The starting design was a 64-residue minibinder that laid two helices against a GOLPH3/VPS74 family protein from Nocardia.

Target sequence: MNLLTGDLMLLLLDELTGHSLTDSTRTPRVLAGAVLLDLIDAGAIRLTGPGDAAKPGRIVVSANRSADPILGDALARIDVAGPMKARAAIEKLSKGLQPKVLHRLADEGLVRVEHHRVLGVFPRTAWVPSEYREELRDRLTPPFAHPDRAVEPRAAALISLLSAADAAPKVFPDRDRREVRQRAKEIAAGDWAAKAAREAVQAVDAALTAAVVLSAAATGSA

Starting binder: PSEEKKELIKKLEPILKEATDYHKEVLGQVEQNGGKATPQQARDIKNLSAIIAITIALIKKLSQ

This is the structural model for those sequences.
């Protein structure tokens, strides 16, 4: 897959187990951030300006279209909803996105499906990445090994979204965790899609954690 | 608590952690589906809640 969202999904999978390196609230939203960047690179969306009827700084569909099924679906969702802020676009695009990306990666042979169990009883699908994941990680190493060099734009985008997912140190386990986190945060400082993804996660994550605690206290209140 | 009880607590703690982590994961999947749980997700949430509650109660009893 030649999409940022596909490469990001691969990087977020553990190289051995195929389980996500981050949680179920972060992954869909950083994948949506990658889709927005893929759409901008394709010329399919733009930000509104002073000459538009909508308020400035909103995401709108441009005249371009995309033949890619993932980008085409995302573009249709933006078009139906009308002009929106990046955080709202992240929320809208995140719904159902992760399964679409995973299934497409599997169809392309970049991940394989394994059937695992949690506690020996709860079925859980794992998506074990191919060796391409490690090739991709190796291409992202120069910003950490040579911090005095300019960062290639595609690498900057992926590292920024990994920072938004709090996953950068887990992708580079052979490097000092604190140094990787700090460097990824520096690279991410100017990335609006990564910022929007992180804000969207914060709005949901505390509520889900509390729901687990309250559910256990009520003893099977489901 | 006896050494036997301490060993049981050590075996139960990873179960509690894994159940709690997976419970949150399933709730996140439900959130991504507009708050609608599939029948399997609803069963898993119910069973995970029961496992978490029972495991907490057992650890408390063994610690007395």
């Amino acid at each position: 897959m030649n999409l940022l969202t596909g490469d990001l999904m691969l990087l977020l999978l553990d190289e051995l187990t195929g389980h996500s390196l981050t949680d179920s609230t972060r992954t869909p939203r950083v994948l949506a951030g990658a889709v927005l960047l893929d759409l901008i690179d394709a010329g399919a969306i733009r930000l509104t300006g002073p000459g538009d009827a909508a308020k400035p700084g909103r995401i709108v569909v441009s005249a371009n279209r995309s033949a890619d099924p993932i980008l085409g679906d995302a573009l249709a969702r933006i078009d139906v909803a009308g002009p929106m802020k990046a955080r709202a676009a992240i929320e809208k695009l995140s719904k159902g996105l992760q399964p679409k990306v995973l299934h497409r990666l599997a169809d392309e042979g970049l991940v394989r499906v394994e059937h695992h169990r949690v506690l020996g009883v709860f079925p859980r699908t794992a998506w074990v990445p191919s060796e391409y994941r490690e090739e991709l990680r190796d291409r992202l190493t120069p910003p950490f090994a040579h911090p005095d060099r300019a960062v290639e734009p595609r690498a900057a985008a992926l590292i920024s979204l990994l920072s938004a997912a709090d996953a950068a140190p887990k992708v580079f386990p052979d490097r000092d965790r604190r140094e990787v986190r700090q460097r990824a945060k520096e690279i991410a400082a100017g990335d609006w899609a990564a910022k929007a993804a992180r804000e969207a996660v914060q709005a949901v994550d505390a509520a889900l954690t509390a729901a687990v605690v309250l559910s256990a206290a009520a003893t099977g209140s489901a | 608590p006896s050494e036997e009880k301490k060993e049981l607590i050590k075996k139960l703690e990873p179960i509690l952690k894994e159940a709690t982590d997976y419970h949150k994961e399933v709730l996140g999947q439900v959130e991504q589906n507009g708050g609608k749980a599939t029948p399997q997700q609803a069963r898993d949430i119910k069973n995970l809640s029961a496992i978490i509650a029972i495991t907490i109660a057992l650890i408390k009893k063994l610690s007395q």

All structures and outcomes here were computed, so each verdict reflects how good an interface looked in prediction, with no experiment behind it.

Much of the interface gathered around the target's V118, L119, F122, P123 and R124, a largely hydrophobic stretch of strand and loop. The binder's first helix met it with I15, E18, Y22 and E25, while D44, N47, L48 and I51 of the second surrounded target F122. Farther along the first helix, E31 formed salt bridges with target R29 and K95, and Q32 rested on target P28. Both helices also touched the target's C-terminal region.

## Step 1: D44P

The replacement D44P underperformed the starting design in silico. Like the aspartate, proline lay against target F122, so the contacts did not explain the loss. Proline lacks a backbone amide hydrogen and may have strained the second helix.

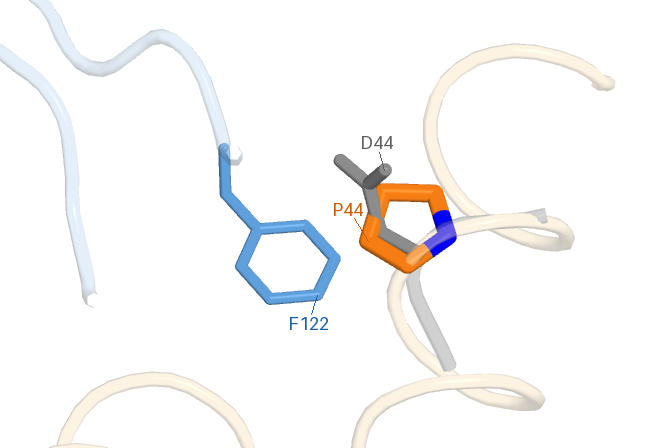
D44P beside target F122, with the old side chain in gray, the new one in orange and the target in blue. In every panel, a dashed line is a polar contact in that particular model; some don't hold up in repeat predictions, and the text doesn't count them.

## Step 2: A19I

A19I was expected to hurt severely. The first-helix alanine had only grazed target L119, and with isoleucine the binder could not be placed reliably. There may have been too little room for a larger, branched side chain.

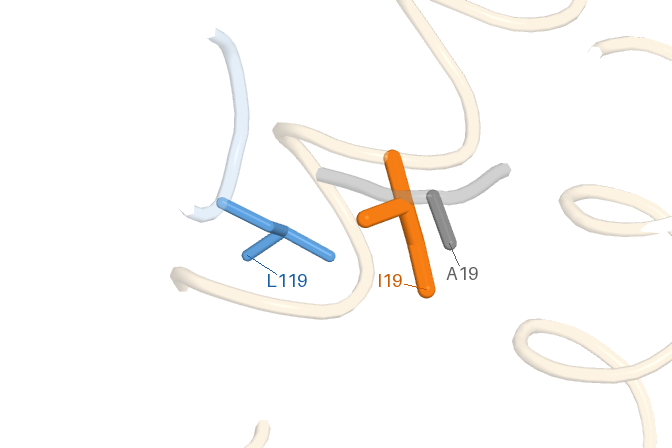
A19I near target L119.

## Step 3: Y22F/N47V

Y22F/N47V outperformed the starting design in silico and became the running best. Phenylalanine kept the tyrosine's contacts with target V118, F122 and R124, giving up a hydrogen bond to the backbone of target P123. On the second helix, valine took over the asparagine's contact with F122. Both replacements made the surroundings of that target ring less polar, a plausible benefit, although neither could be credited separately.

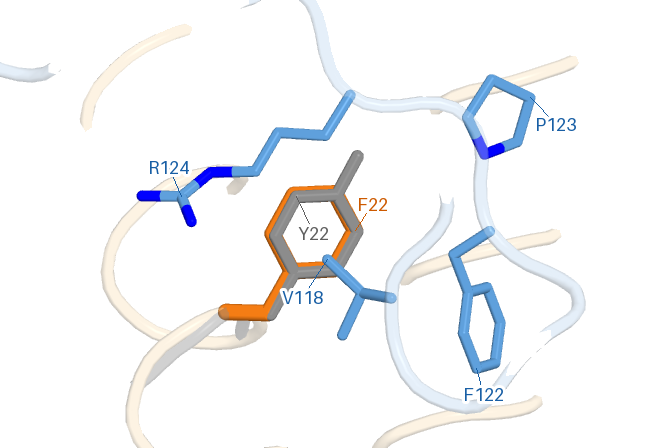
Y22F with target V118, F122, P123 and R124, the old binder overlaid on the new pose.

## Step 4: F22M

F22M underperformed the running best by a wide margin in silico. Methionine still met target V118 and F122 but lost R124. Nearby, binder E18 lost its contact with target V118 and its hydrogen bond to the backbone of target L119. A flexible chain apparently seated this part of the first helix less well than a flat ring.

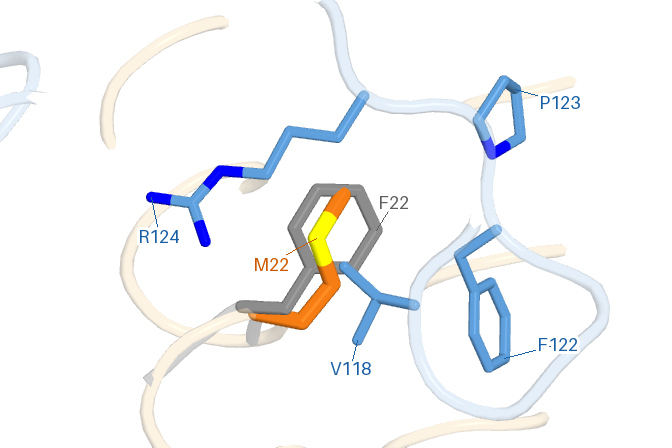
F22M with target V118, F122, P123 and R124, the old binder overlaid on the new pose.

## Step 5: L48A

L48A was predicted to hurt greatly. The leucine had pressed against target F122 from the second helix, and the alanine variant found no dependable binding position. Shortening the side chain probably left a gap in the hydrophobic wall around that ring.

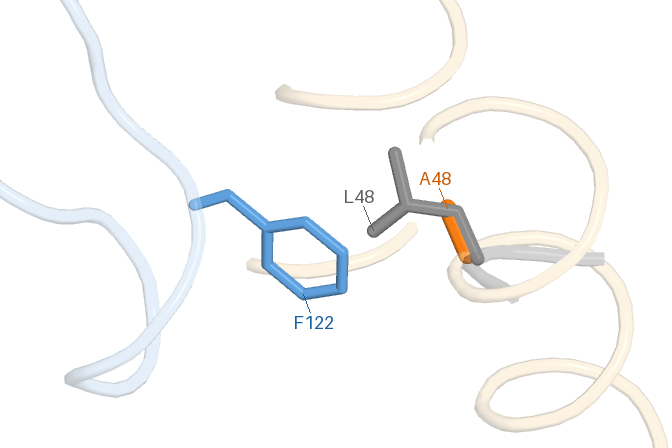
L48A beside target F122, the variant superimposed on the earlier pose.

## Step 6: E18Q

With E18Q, computed performance was essentially unchanged, and glutamate was retained. Glutamine still touched target L119 but lost the hydrogen bond to its backbone and the contact with target V118. Neither those interactions nor the negative charge seemed indispensable.

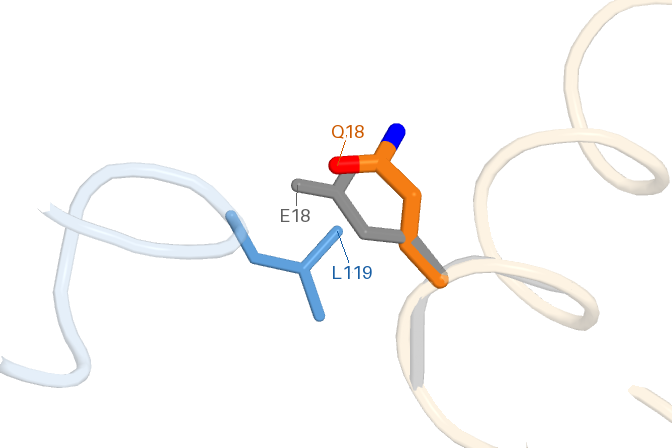
E18Q beside target L119, the old binder overlaid on the new pose.

## Step 7: E18P/E25I

The pair E18P/E25I underperformed badly in silico. E18 had engaged target V118 and L119, and E25 had formed a salt bridge with target R124, whereas the variant gave no trustworthy complex. Proline may have distorted the first helix, and isoleucine could not pair with a charge, but their effects were not separated.

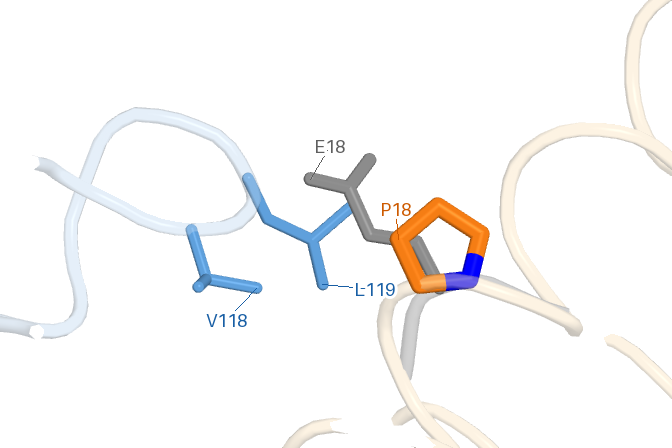
E18P with target V118 and L119, the variant superimposed on the earlier pose.

## Step 8: V47W

V47W roughly matched the running best in silico and was not kept. Tryptophan leaned on target F122 as valine had, gaining no new partner. This second-helix position appeared to tolerate bulk without rewarding it.

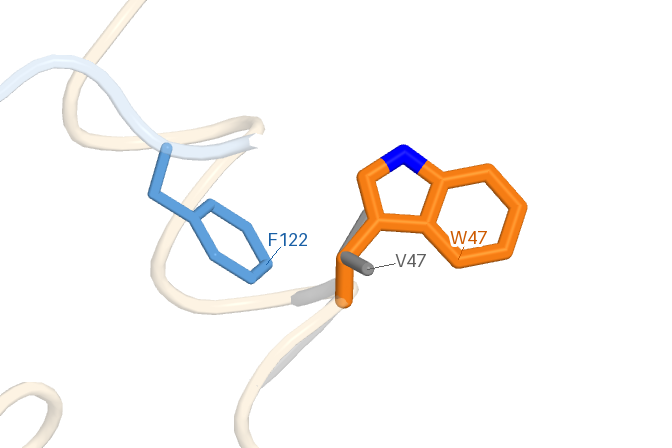
V47W beside target F122, the old binder overlaid on the new pose.

## Step 9: E18Q/E31R

Together, E18Q/E31R were expected to hurt substantially. Q18 again touched only target L119, while R31 lost the glutamate's salt bridge to target R29 and found no lasting partner. New contacts from binder I15 to target L119 and from binder Q32 to target Q98 did not compensate. Because E18Q alone had been neutral, E31R was the likely cause, putting a positive charge near a target arginine.

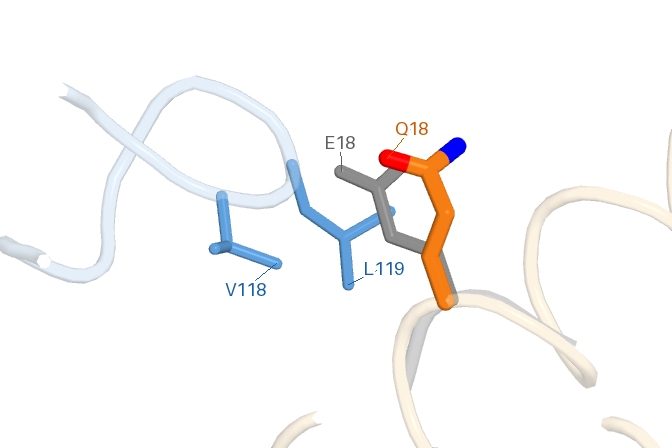
E18Q with target V118 and L119.

## Step 10: E25Y

In silico, E25Y underperformed the running best. Tyrosine lay against target R124, where glutamate had made a salt bridge. Aromatic rings can interact well with arginine, but this one seemed a poor exchange for the charge pair.

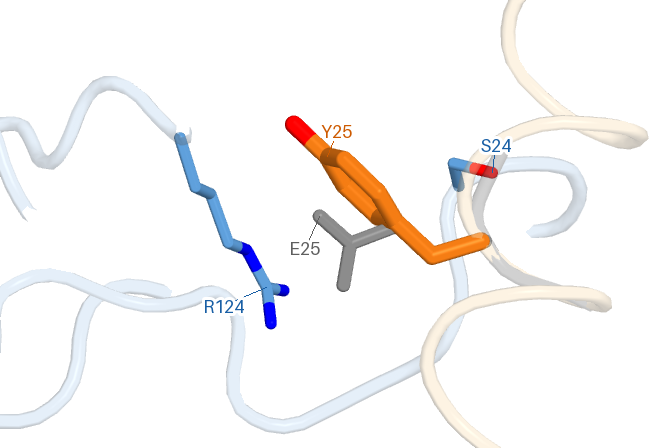
E25Y with target S24 and R124, the old binder overlaid on the new pose.

## Step 11: Q32M

Q32M was expected to help, and it joined Y22F/N47V in the running best. Glutamine at this first-helix position had touched only target P28. Methionine nestled among target T25, P28, R29, S94 and K95, and its backbone formed a hydrogen bond with that of target G96. Its pliable, nonpolar chain probably suited a niche lined by a proline ring and the carbon portions of polar side chains.

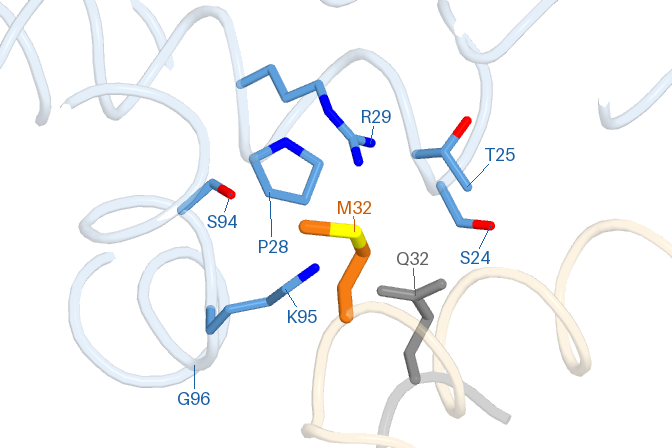
Q32M among target S24, T25, P28, R29, S94, K95 and G96.

## Step 12: E25H

E25H made little predicted difference, so the running best stood. Histidine kept the backbone hydrogen bond to target S24 and lay against both S24 and target R124. The salt bridge disappeared, as did the contact between binder K24 and target L208. The new packing may have offset these losses, suggesting that a negative charge was not the only workable choice here.

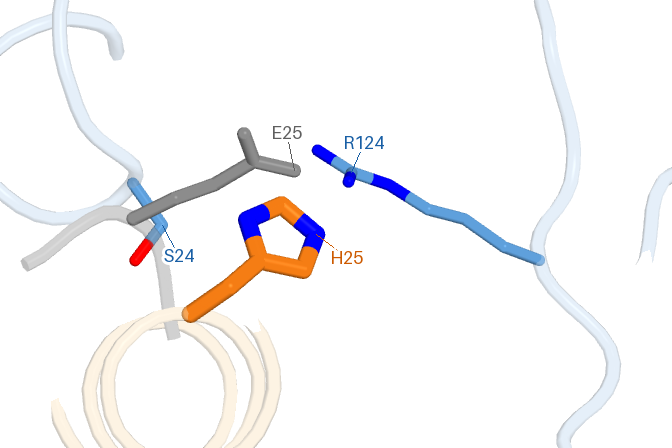
E25H with target S24 and R124.

## Step 13: E31V/Q40M

The double replacement E31V/Q40M underperformed sharply in silico. Valine lost the salt bridge to target R29 and made no consistent contact in its place. On the second helix, methionine only brushed target P123, on which glutamine had rested. The result fitted a need for glutamate at binder position 31, though this step alone could not apportion the loss.

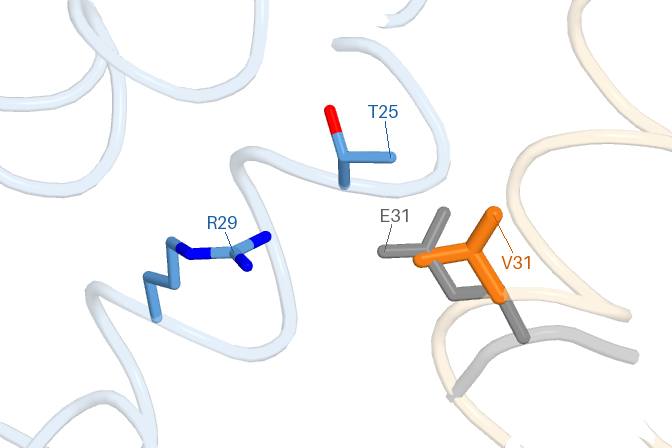
E31V with target T25 and R29.

## Step 14: F22W

F22W performed on a par with the running best in silico and was not adopted. Tryptophan preserved the contacts with target V118, F122 and R124. Binder E25 traded its salt bridge with target R124 for further contact with target S24, binder Q29 gained a backbone hydrogen bond to that serine, and binder M32 lost target T25. The larger ring seemed to fit through adjustments that roughly cancelled out.

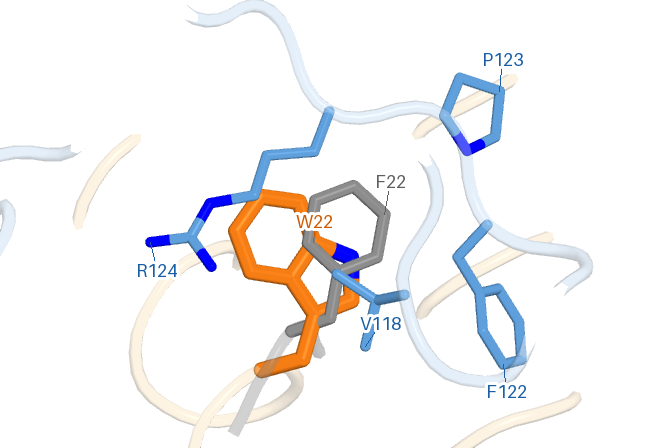
F22W with target V118, F122, P123 and R124.

## Step 15: Q40M

On its own, Q40M was expected to hurt. Methionine did not maintain the glutamine's contact with target P123, so its greater hydrophobicity apparently bought nothing. The loss was smaller than with E31V/Q40M, implying that E31V had done additional harm.

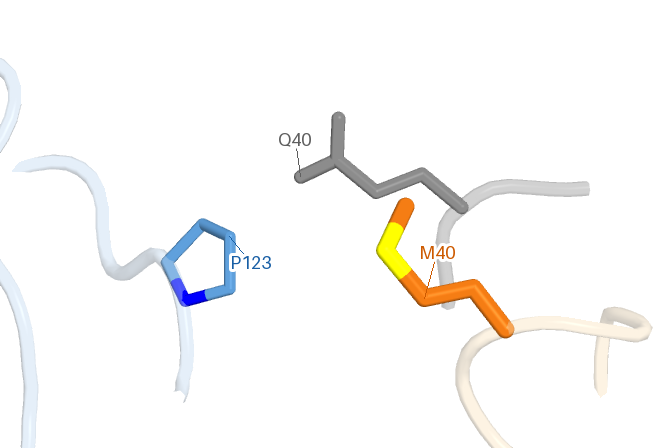
Q40M near target P123.

## Step 16: F22A

F22A heavily underperformed the running best in silico. Phenylalanine had spanned target V118, F122 and R124, and without it the binder's position became uncertain. A methyl group was presumably far too small to fill that space, consistent with the preference for a ring suggested by methionine and tryptophan.

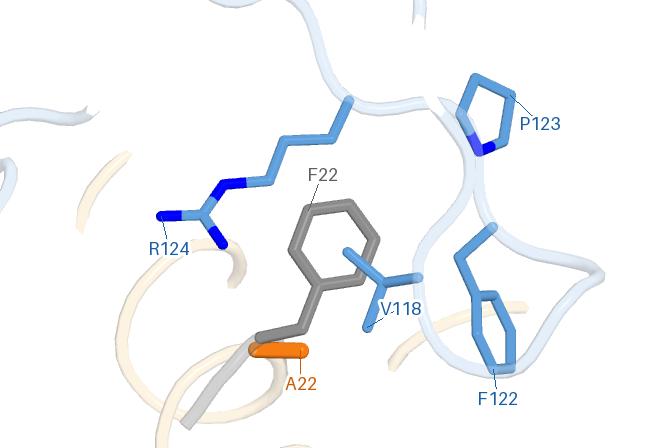
F22A with target V118, F122, P123 and R124.

## Step 17: E18R/A53L

E18R/A53L was predicted to hurt severely. E18 had contacted target V118 and L119, A53 on the second helix had no regular target partner, and the variant yielded no credible bound arrangement. Arginine may have fitted poorly against that hydrophobic edge, or leucine may have disturbed the binder's own packing. The contacts could not distinguish the two.

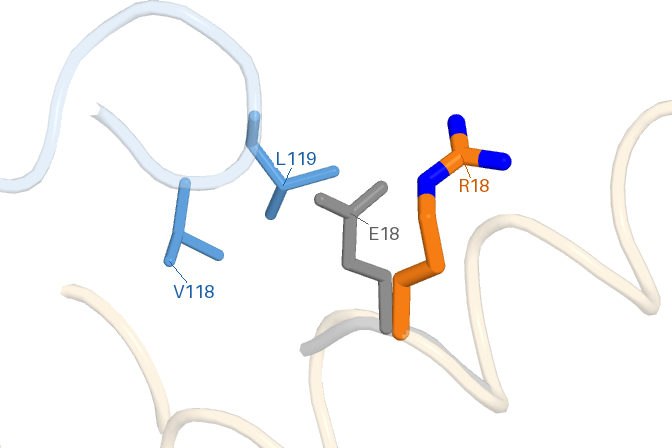
E18R with target V118 and L119, the variant superimposed on the earlier pose.

## The final design and what the target favored

The overall best design emerged at step 11, carried Y22F/Q32M/N47V, and far outperformed the start in silico.

Final binder: PSEEKKELIKKLEPILKEATDFHKEVLGQVEMNGGKATPQQARDIKVLSAIIAITIALIKKLSQ

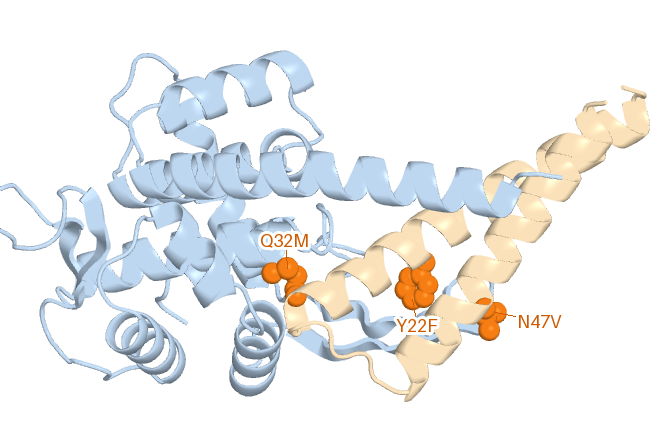
The final complex, with the target in pale blue, the binder in pale orange and side chains that differ from the start as orange spheres.

The predictions favored a binder that enclosed target F122. This called for an aromatic ring at binder position 22, where phenylalanine and tryptophan served about equally, and for leucine at 48, with D44, I51 and either valine or tryptophan at 47 completing the enclosure. At a second patch, they favored binder M32 tucked between target P28 and K95, with binder E31 paired to target R29.

Around these anchors, the modelled binder accepted glutamate or glutamine at 18 and glutamate or histidine at 25, and did better with glutamine than methionine at 40. The predictions argued against shrinking F22 or L48, removing the ring at 22 or the negative charge at 31, and placing isoleucine at 19, tyrosine at 25 or proline within the helices.